The target is a DUF2911 family protein from Bacteroidota.

Target sequence: MRLLSSLIALLILFNNTAIAQHQHQSGDGYADSVNRGLIAKDTMKSSPKRVAMETIGNTHIHIEYGSPGVKGRMIWGGLVAYDQVWATGAHNATTVDFSTQVTIGGKKIPKGKYALFTIPGRDEWTLIINTKSQQHLADEYNQAEDMVRVKVKPVKTNKITQRLTYRVEKIDKEAAITIEWEYLKLVLPVKVS

Starting minibinder sequence: MTQEEREELYDLVDDVFLMQKAYGGSAEEQMKKLPLSAEQREKLRAMIEEVLRYREERRRRRR

The predicted pose of the binder on its target:
Amino acid sequence: MRLLSSLIALLILFNNTAIAQHQHQSGDGYADSVNRGLIAKDTMKSSPKRVAMETIGNTHIHIEYGSPGVKGRMIWGGLVAYDQVWATGAHNATTVDFSTQVTIGGKKIPKGKYALFTIPGRDEWTLIINTKSQQHLADEYNQAEDMVRVKVKPVKTNKITQRLTYRVEKIDKEAAITIEWEYLKLVLPVKVS
Amino acid sequence: MTQEEREELYDLVDDVFLMQKAYGGSAEEQMKKLPLSAEQREKLRAMIEEVLRYREERRRRRR
Repeated sequence: MRLLSSLIALLILFNNTAIAQHQHQSGDGYADSVNRGLIAKDTMKSSPKRVAMETIGNTHIHIEYGSPGVKGRMIWGGLVAYDQVWATGAHNATTVDFSTQVTIGGKKIPKGKYALFTIPGRDEWTLIINTKSQQHLADEYNQAEDMVRVKVKPVKTNKITQRLTYRVEKIDKEAAITIEWEYLKLVLPVKVS
Repeated sequence: MTQEEREELYDLVDDVFLMQKAYGGSAEEQMKKLPLSAEQREKLRAMIEEVLRYREERRRRRR
């Protein structure tokens, strides 16, 4: 009984910690402070799991990702190669969950959880919604499982974004998923209506 | 080692394998491109070897 109770308490604490991290997003405050320049030097040595989410109209969009830092590295064409599929995040594939059907790149995407991959380009990126959401990075990526590919031109930013950051933004009555890291911003329109 | 050190090394292992997949070469060659101290490099090398051993063991089990 005591051993079983101890294991149950440990599992409950572990589950509560995971729930708290999801609800409180344990890396978000630090990453935001670094990205805004409120913390001058990014000293976090890991890539924390972060969540970006918003409800627009009747659609809830929920994104989970690992948030790496620049940490003095050459990112584009260095750590992250051009012209190859990238998980666009650390560790596990970035997931995006749509609570209703949405339209991305003119294609209807049923409600559900997907992986978001990208193919970095020097001038143009390809953003990918793919059905195989549970994998490490993009290790099991298969193009046959793509739901849609959208070509986007990255926007250059004036200030560095040290920690890779997803946001779900409301634009009029629709949504956009934005991704910022280093000096680049990607915008993926998501039609929720 | 501490949990923080383990998480840091886990990040670095992923970076090395990501670069190796993209650019080729050995894990050691890609590791040398990272801005690491000598101490970090030794710890990373040890973890890379451990991960490679684990992956080889899994591969043999599936055969």

All structures and binding effects described here are computed predictions rather than measurements.

The first trial changes binder glutamate 4 to proline, which is predicted to disfavor complex formation relative to the starting design. Glu4, in helix 1, makes no lasting target contact, and the variant cannot be placed reliably. Proline may disturb the start of the helix. The starting design remains the parent sequence, the best so far.

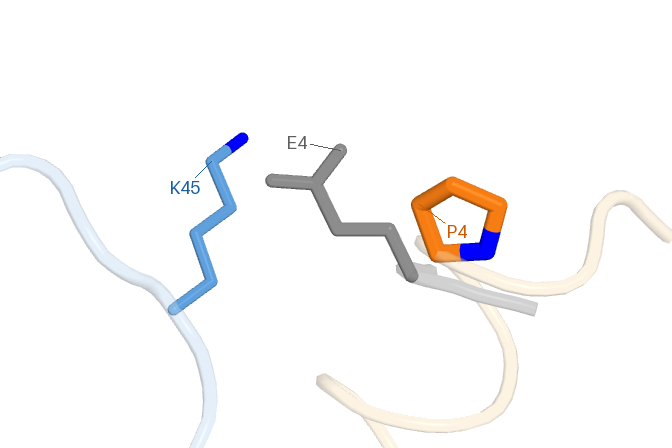
Glutamate 4 to proline is shown near target Lys45, with the old side chain gray, the new one orange and the target residue blue. In every panel, a dashed line is a polar contact in that particular model; the text goes by what most predictions agree on, which may be fewer bonds.

Trial 2 changes valine 51 to tyrosine, and according to the prediction this variant binds better than the parent sequence. Val51, in helix 3, has no regular partner, whereas the longer tyrosine lies against target His136 and hydrogen-bonds to it and to Asp139, which plausibly explains the gain. The binder also repositions, bringing its Arg62 into a salt bridge with target Glu140 and near the like-charged Lys132. Tyr51 is carried forward.

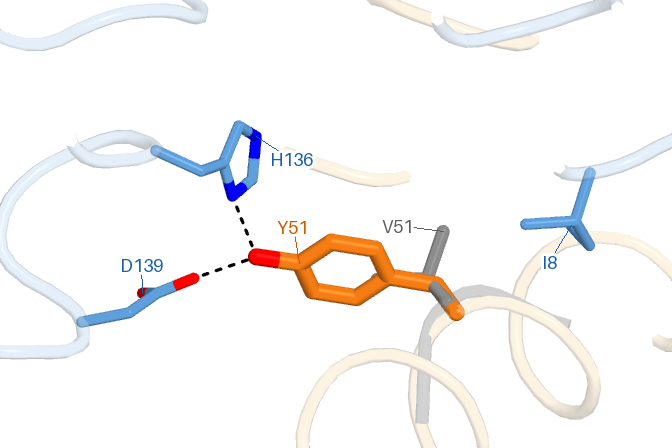
Valine 51 to tyrosine is shown in the new pose with target Ile8, His136 and Asp139.

In trial 3, the binder bearing glutamate 7 to leucine is expected to stick far worse than the parent sequence. Both side chains, on helix 1, only graze target Ser46. The binder shifts, but the local contacts do not explain the loss.

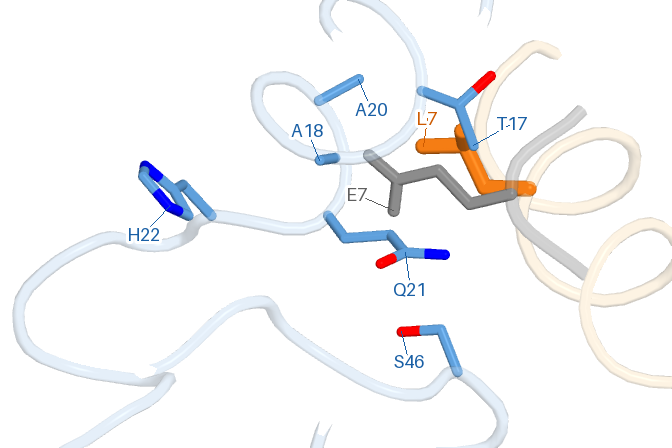
Glutamate 7 to leucine is shown with target Thr17, Ala18, His22 and Ser46.

After aspartate 14 to valine in trial 4, the modelled binder holds on much more loosely. Asp14, in helix 1, hydrogen-bonds to the backbone and side chain of target His91 and to His136, and rests against His91 and Leu137. The variant has no dependable pose, probably because a valine side chain cannot accept these hydrogen bonds.

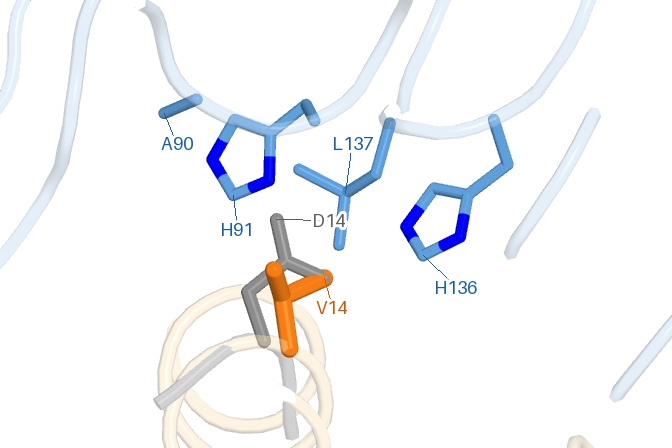
Aspartate 14 to valine is overlaid on the parent pose with target His91, His136 and Leu137.

Trial 5 combines leucine 18 to glutamine, tyrosine 23 to lysine and tyrosine 51 to valine, and its predicted binding outlook is strongly negative. In the parent sequence, Leu18 lies against target Leu79, Tyr23 hydrogen-bonds to the backbone of target Gly77 and Gly78, and Tyr51 engages target His136 and Asp139. No convincing complex emerges, and the loss cannot be assigned to any single substitution.

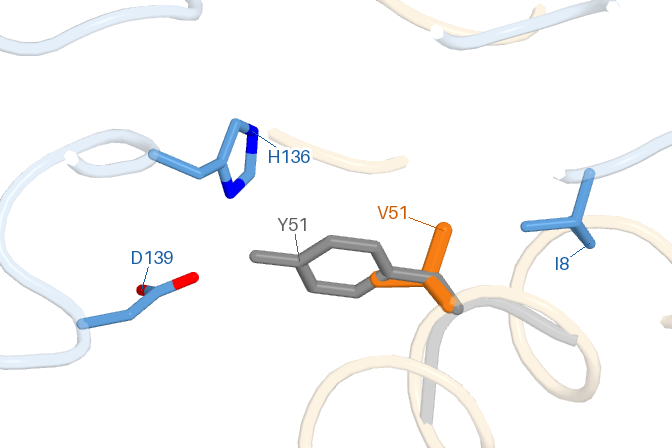
Tyrosine 51 to valine is overlaid on the parent pose with target Ile8, His136 and Asp139.

In trial 6, aspartate 11 to asparagine is predicted to strongly disfavor complex formation. Asp11, in helix 1, sits against target Ser46 and Ser47, hydrogen-bonds to Ser47 and His91, and forms a salt bridge with Lys71. Asparagine is similar in size yet yields no reliable placement, suggesting that this polar site needs the charge or acceptor oxygens of a carboxylate.

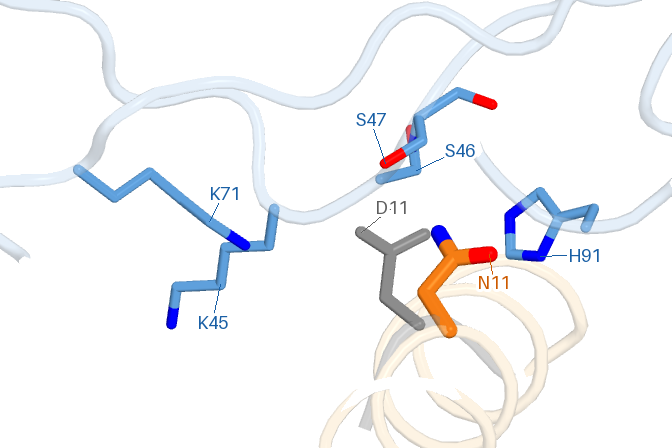
Aspartate 11 to asparagine is overlaid on the parent pose with target Ser46, Ser47, Lys71 and His91.

Trial 7 changes glutamate 7 to threonine, and by the prediction this variant binds far worse than the parent sequence. Its position on the target is uncertain. Threonine's branched side chain may suit the helix poorly, but the light contact of Glu7 with target Ser46 offers no explanation.

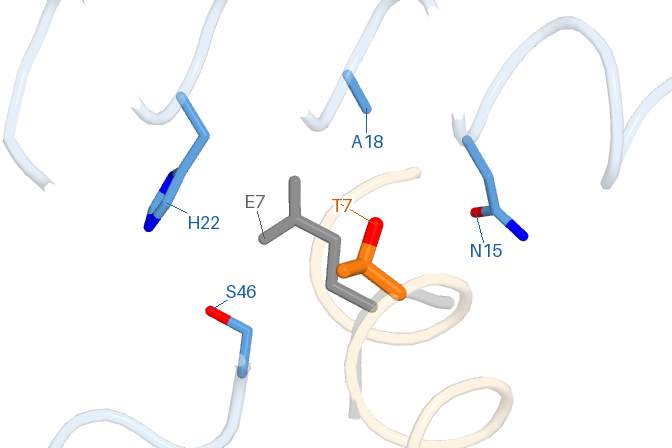
Glutamate 7 to threonine is overlaid on the parent pose with target Asn15, Ala18, His22 and Ser46.

The binder bearing glutamate 7 to lysine, in trial 8, is expected to stick much less well. The substitution reverses the charge beside target Ser46 and leaves no well-defined complex, although Glu7 has no salt bridge with the target to lose.

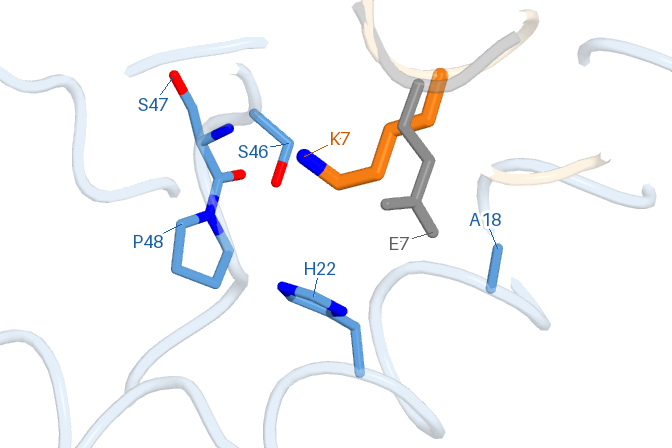
Glutamate 7 to lysine is overlaid on the parent pose with target His22, Ser46, Ser47 and Pro48.

After aspartate 14 to glycine in trial 9, the computed hold on the target is far looser, and the pose is unresolved. Glycine removes the side chain that links target His91 and His136, and may also loosen helix 1. As with valine, the missing carboxylate is a likely cause.

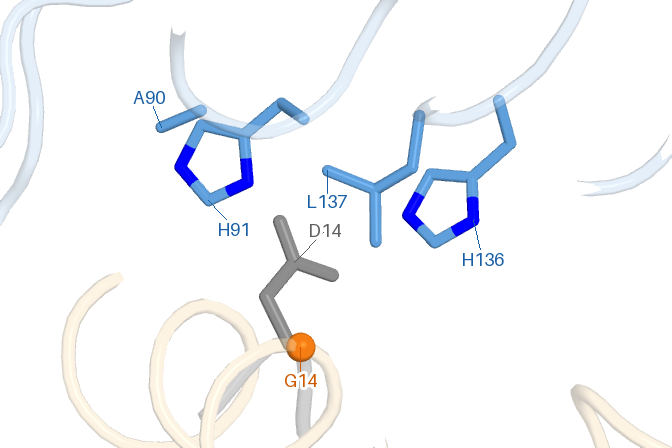
Aspartate 14 to glycine is overlaid on the parent pose with target His91, His136 and Leu137.

For lysine 21 to proline in trial 10, the predicted binding outlook is very poor. Lys21, late in helix 1, hydrogen-bonds to the backbone of target Val85. Proline cannot donate such a bond and tends to break helices, and either effect could explain why the variant finds no settled position.

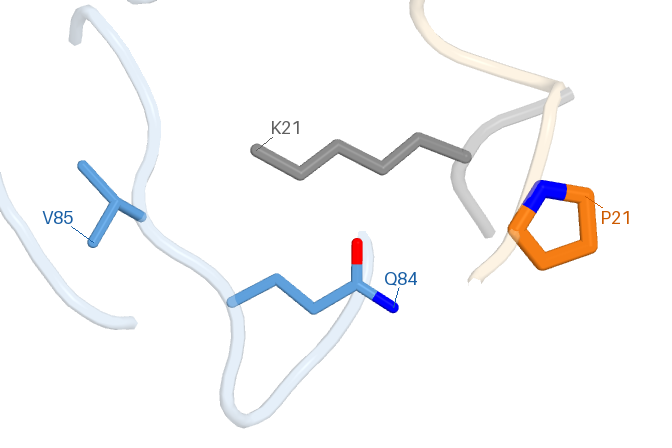
Lysine 21 to proline is overlaid on the parent pose with target Gln84 and Val85.

In trial 11, leucine 18 to lysine is computed to strongly disfavor complex formation. Leu18, in helix 1, makes a hydrophobic contact with target Leu79, while the variant has no trustworthy pose. A charged group is probably costly against this nonpolar patch.

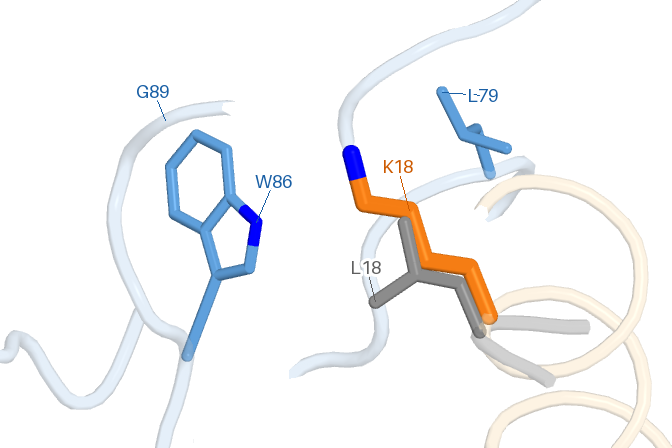
Leucine 18 to lysine is overlaid on the parent pose with target Leu79, Trp86 and Gly89.

Trial 12 changes glutamate 7 to arginine, and the prediction has this variant binding worse than the parent sequence. Arginine brushes target Ser46 just as glutamate does. The loss is smaller than with lysine or leucine, so charge alone does not appear to govern this position.

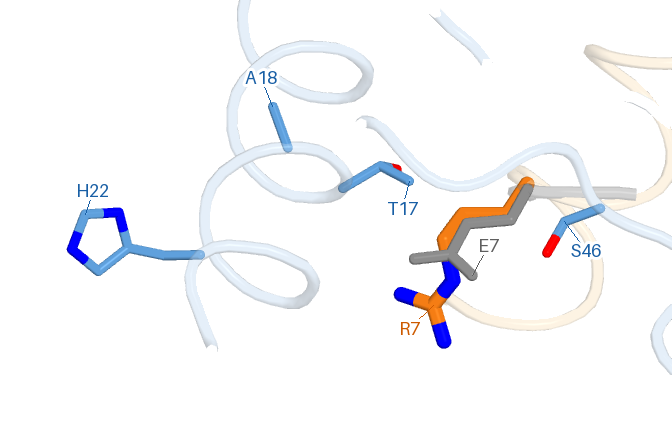
Glutamate 7 to arginine is shown with target Thr17, Ala18, His22 and Ser46.

In trial 13, the binder bearing arginine 6 to leucine, arginine 59 to asparagine and arginine 62 to lysine is predicted to stick about as well as the parent sequence. In helix 1, position 6 trades contact with target Leu11 for Phe14. In helix 3, position 59 remains without a steady partner, while Lys62 keeps the salt bridge to target Glu140 without the close approach to Lys132. Binder Asp14 also gains packing against target His136. These substitutions are not carried forward.

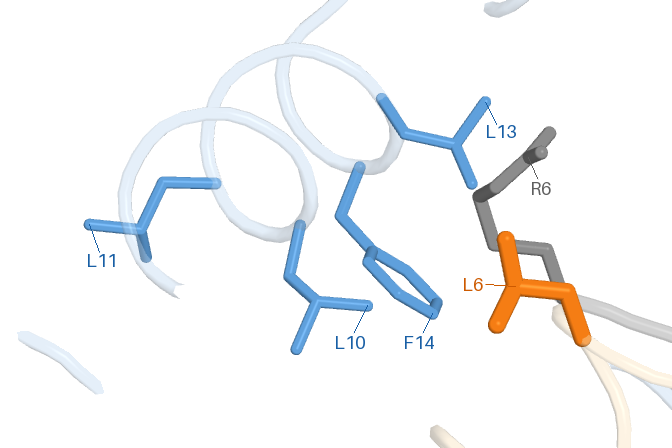
Arginine 6 to leucine is shown with target Leu10, Leu11, Leu13 and Phe14.

After glutamate 7 to glutamine in trial 14, the modelled binder holds on far more loosely. Glutamine keeps the shape and the glancing contact with target Ser46, but lacks the charge, and the binder moves. The contacts again leave the loss unexplained.

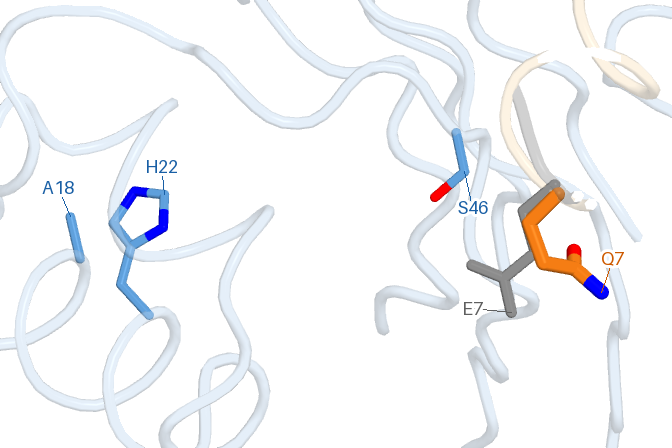
Glutamate 7 to glutamine is shown with target Ala18, His22 and Ser46.

In trial 15, tyrosine 23 to glutamine is predicted to strongly favor complex formation. At the end of helix 1, Gln23 retains the packing and backbone hydrogen bond with target Gly78 but gives up the bond to Gly77. Binder Arg62 now rests on target Glu140, clear of Lys132, and binder Tyr51 loses its hydrogen bond to target His136. A slimmer polar side chain may fit this glycine loop better, though the contacts do not fully explain so large a gain. Gln23 joins Tyr51 in the parent sequence.

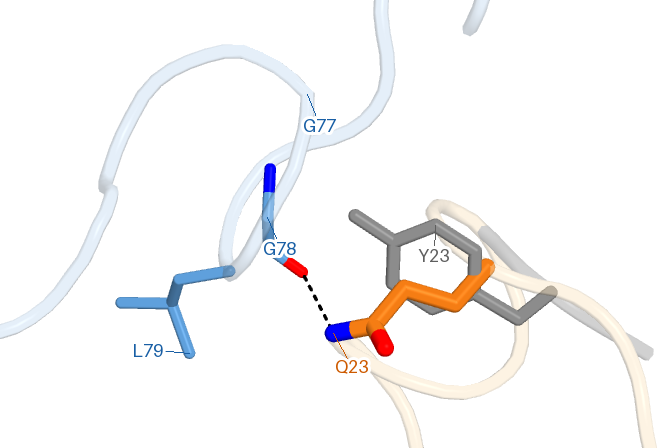
Tyrosine 23 to glutamine is shown with target Gly77, Gly78 and Leu79.

Trial 16 changes glutamate 7 to alanine, and according to the prediction the variant binds about as well as the new parent sequence. Both residues barely reach target Lys45 and Ser46. Glutamate thus seems dispensable here, either because small, helix-favoring alanine fits or because the Gln23 background is more tolerant. Glu7 is retained.

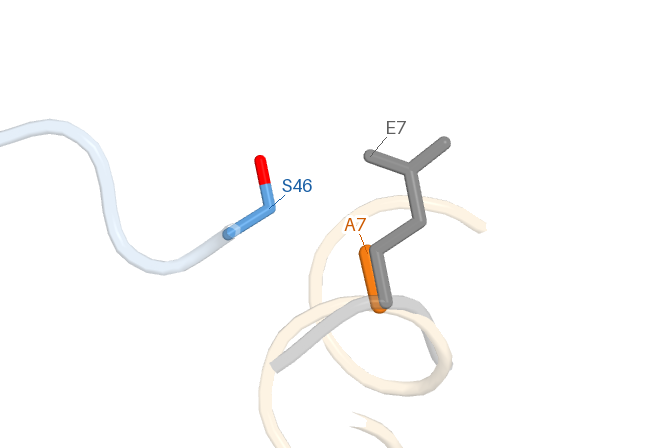
Glutamate 7 to alanine is shown with target Ser46.

Trial 17 combines aspartate 14 to glutamate, leucine 52 to glutamate and arginine 59 to isoleucine, and its predicted binding outlook is positive. Glu14 preserves the hydrogen bonds to target His91 and His136, and its longer side chain lies against both histidines as well as Leu137. In helix 3, position 52 still has no regular contact, and Ile59 newly grazes target Asp139. As the binder shifts, its Phe17 and Tyr51 settle against target Leu137 and Asp139 respectively, while its Arg62 loses the salt bridge to target Glu140. No substitution can be credited alone, and all three are kept.

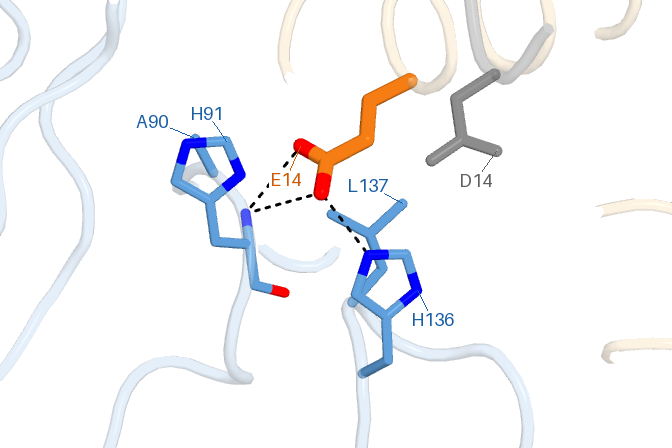
Aspartate 14 to glutamate is shown with target Ala90, His91, His136 and Leu137.

The best design overall carries Glu14, Gln23, Tyr51, Glu52 and Ile59. It has a confidently modelled interface and is predicted to bind far better than the starting design.

Final sequence: MTQEEREELYDLVEDVFLMQKAQGGSAEEQMKKLPLSAEQREKLRAMIEEYERYREERIRRRR

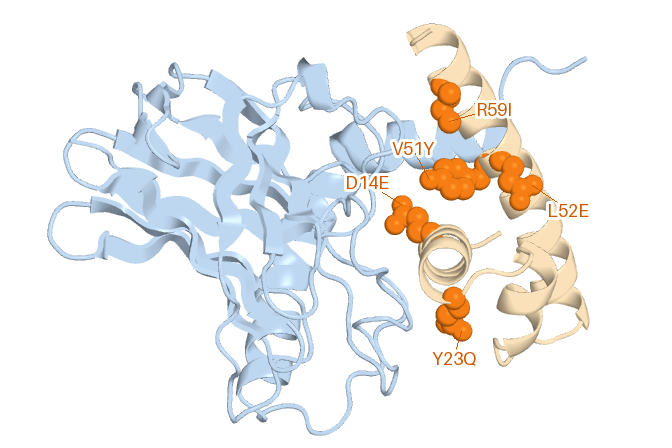
The final complex is shown with the target pale blue, the binder pale orange and the substituted side chains as orange spheres.

The predictions favor a binder whose helix 1 presents carboxylates at positions 11 and 14 to target Ser47, His91 and His136, and a hydrophobic residue at 18 to target Leu79. They prefer glutamine over tyrosine at 23, beside target Gly78, and tyrosine over valine at 51, against target His136 and Asp139. Salt bridges from binder Asp15, Arg55 and Arg58 to target Arg73, Asp139 and Glu140 respectively add to the modelled interface, though no trial tests them. The predictions disfavor proline at binder positions 4 and 21, loss of either carboxylate, and lysine at 18. Position 7 warrants caution despite its slight contact, since alanine, tried only alongside Gln23, is the sole tested replacement that is tolerated.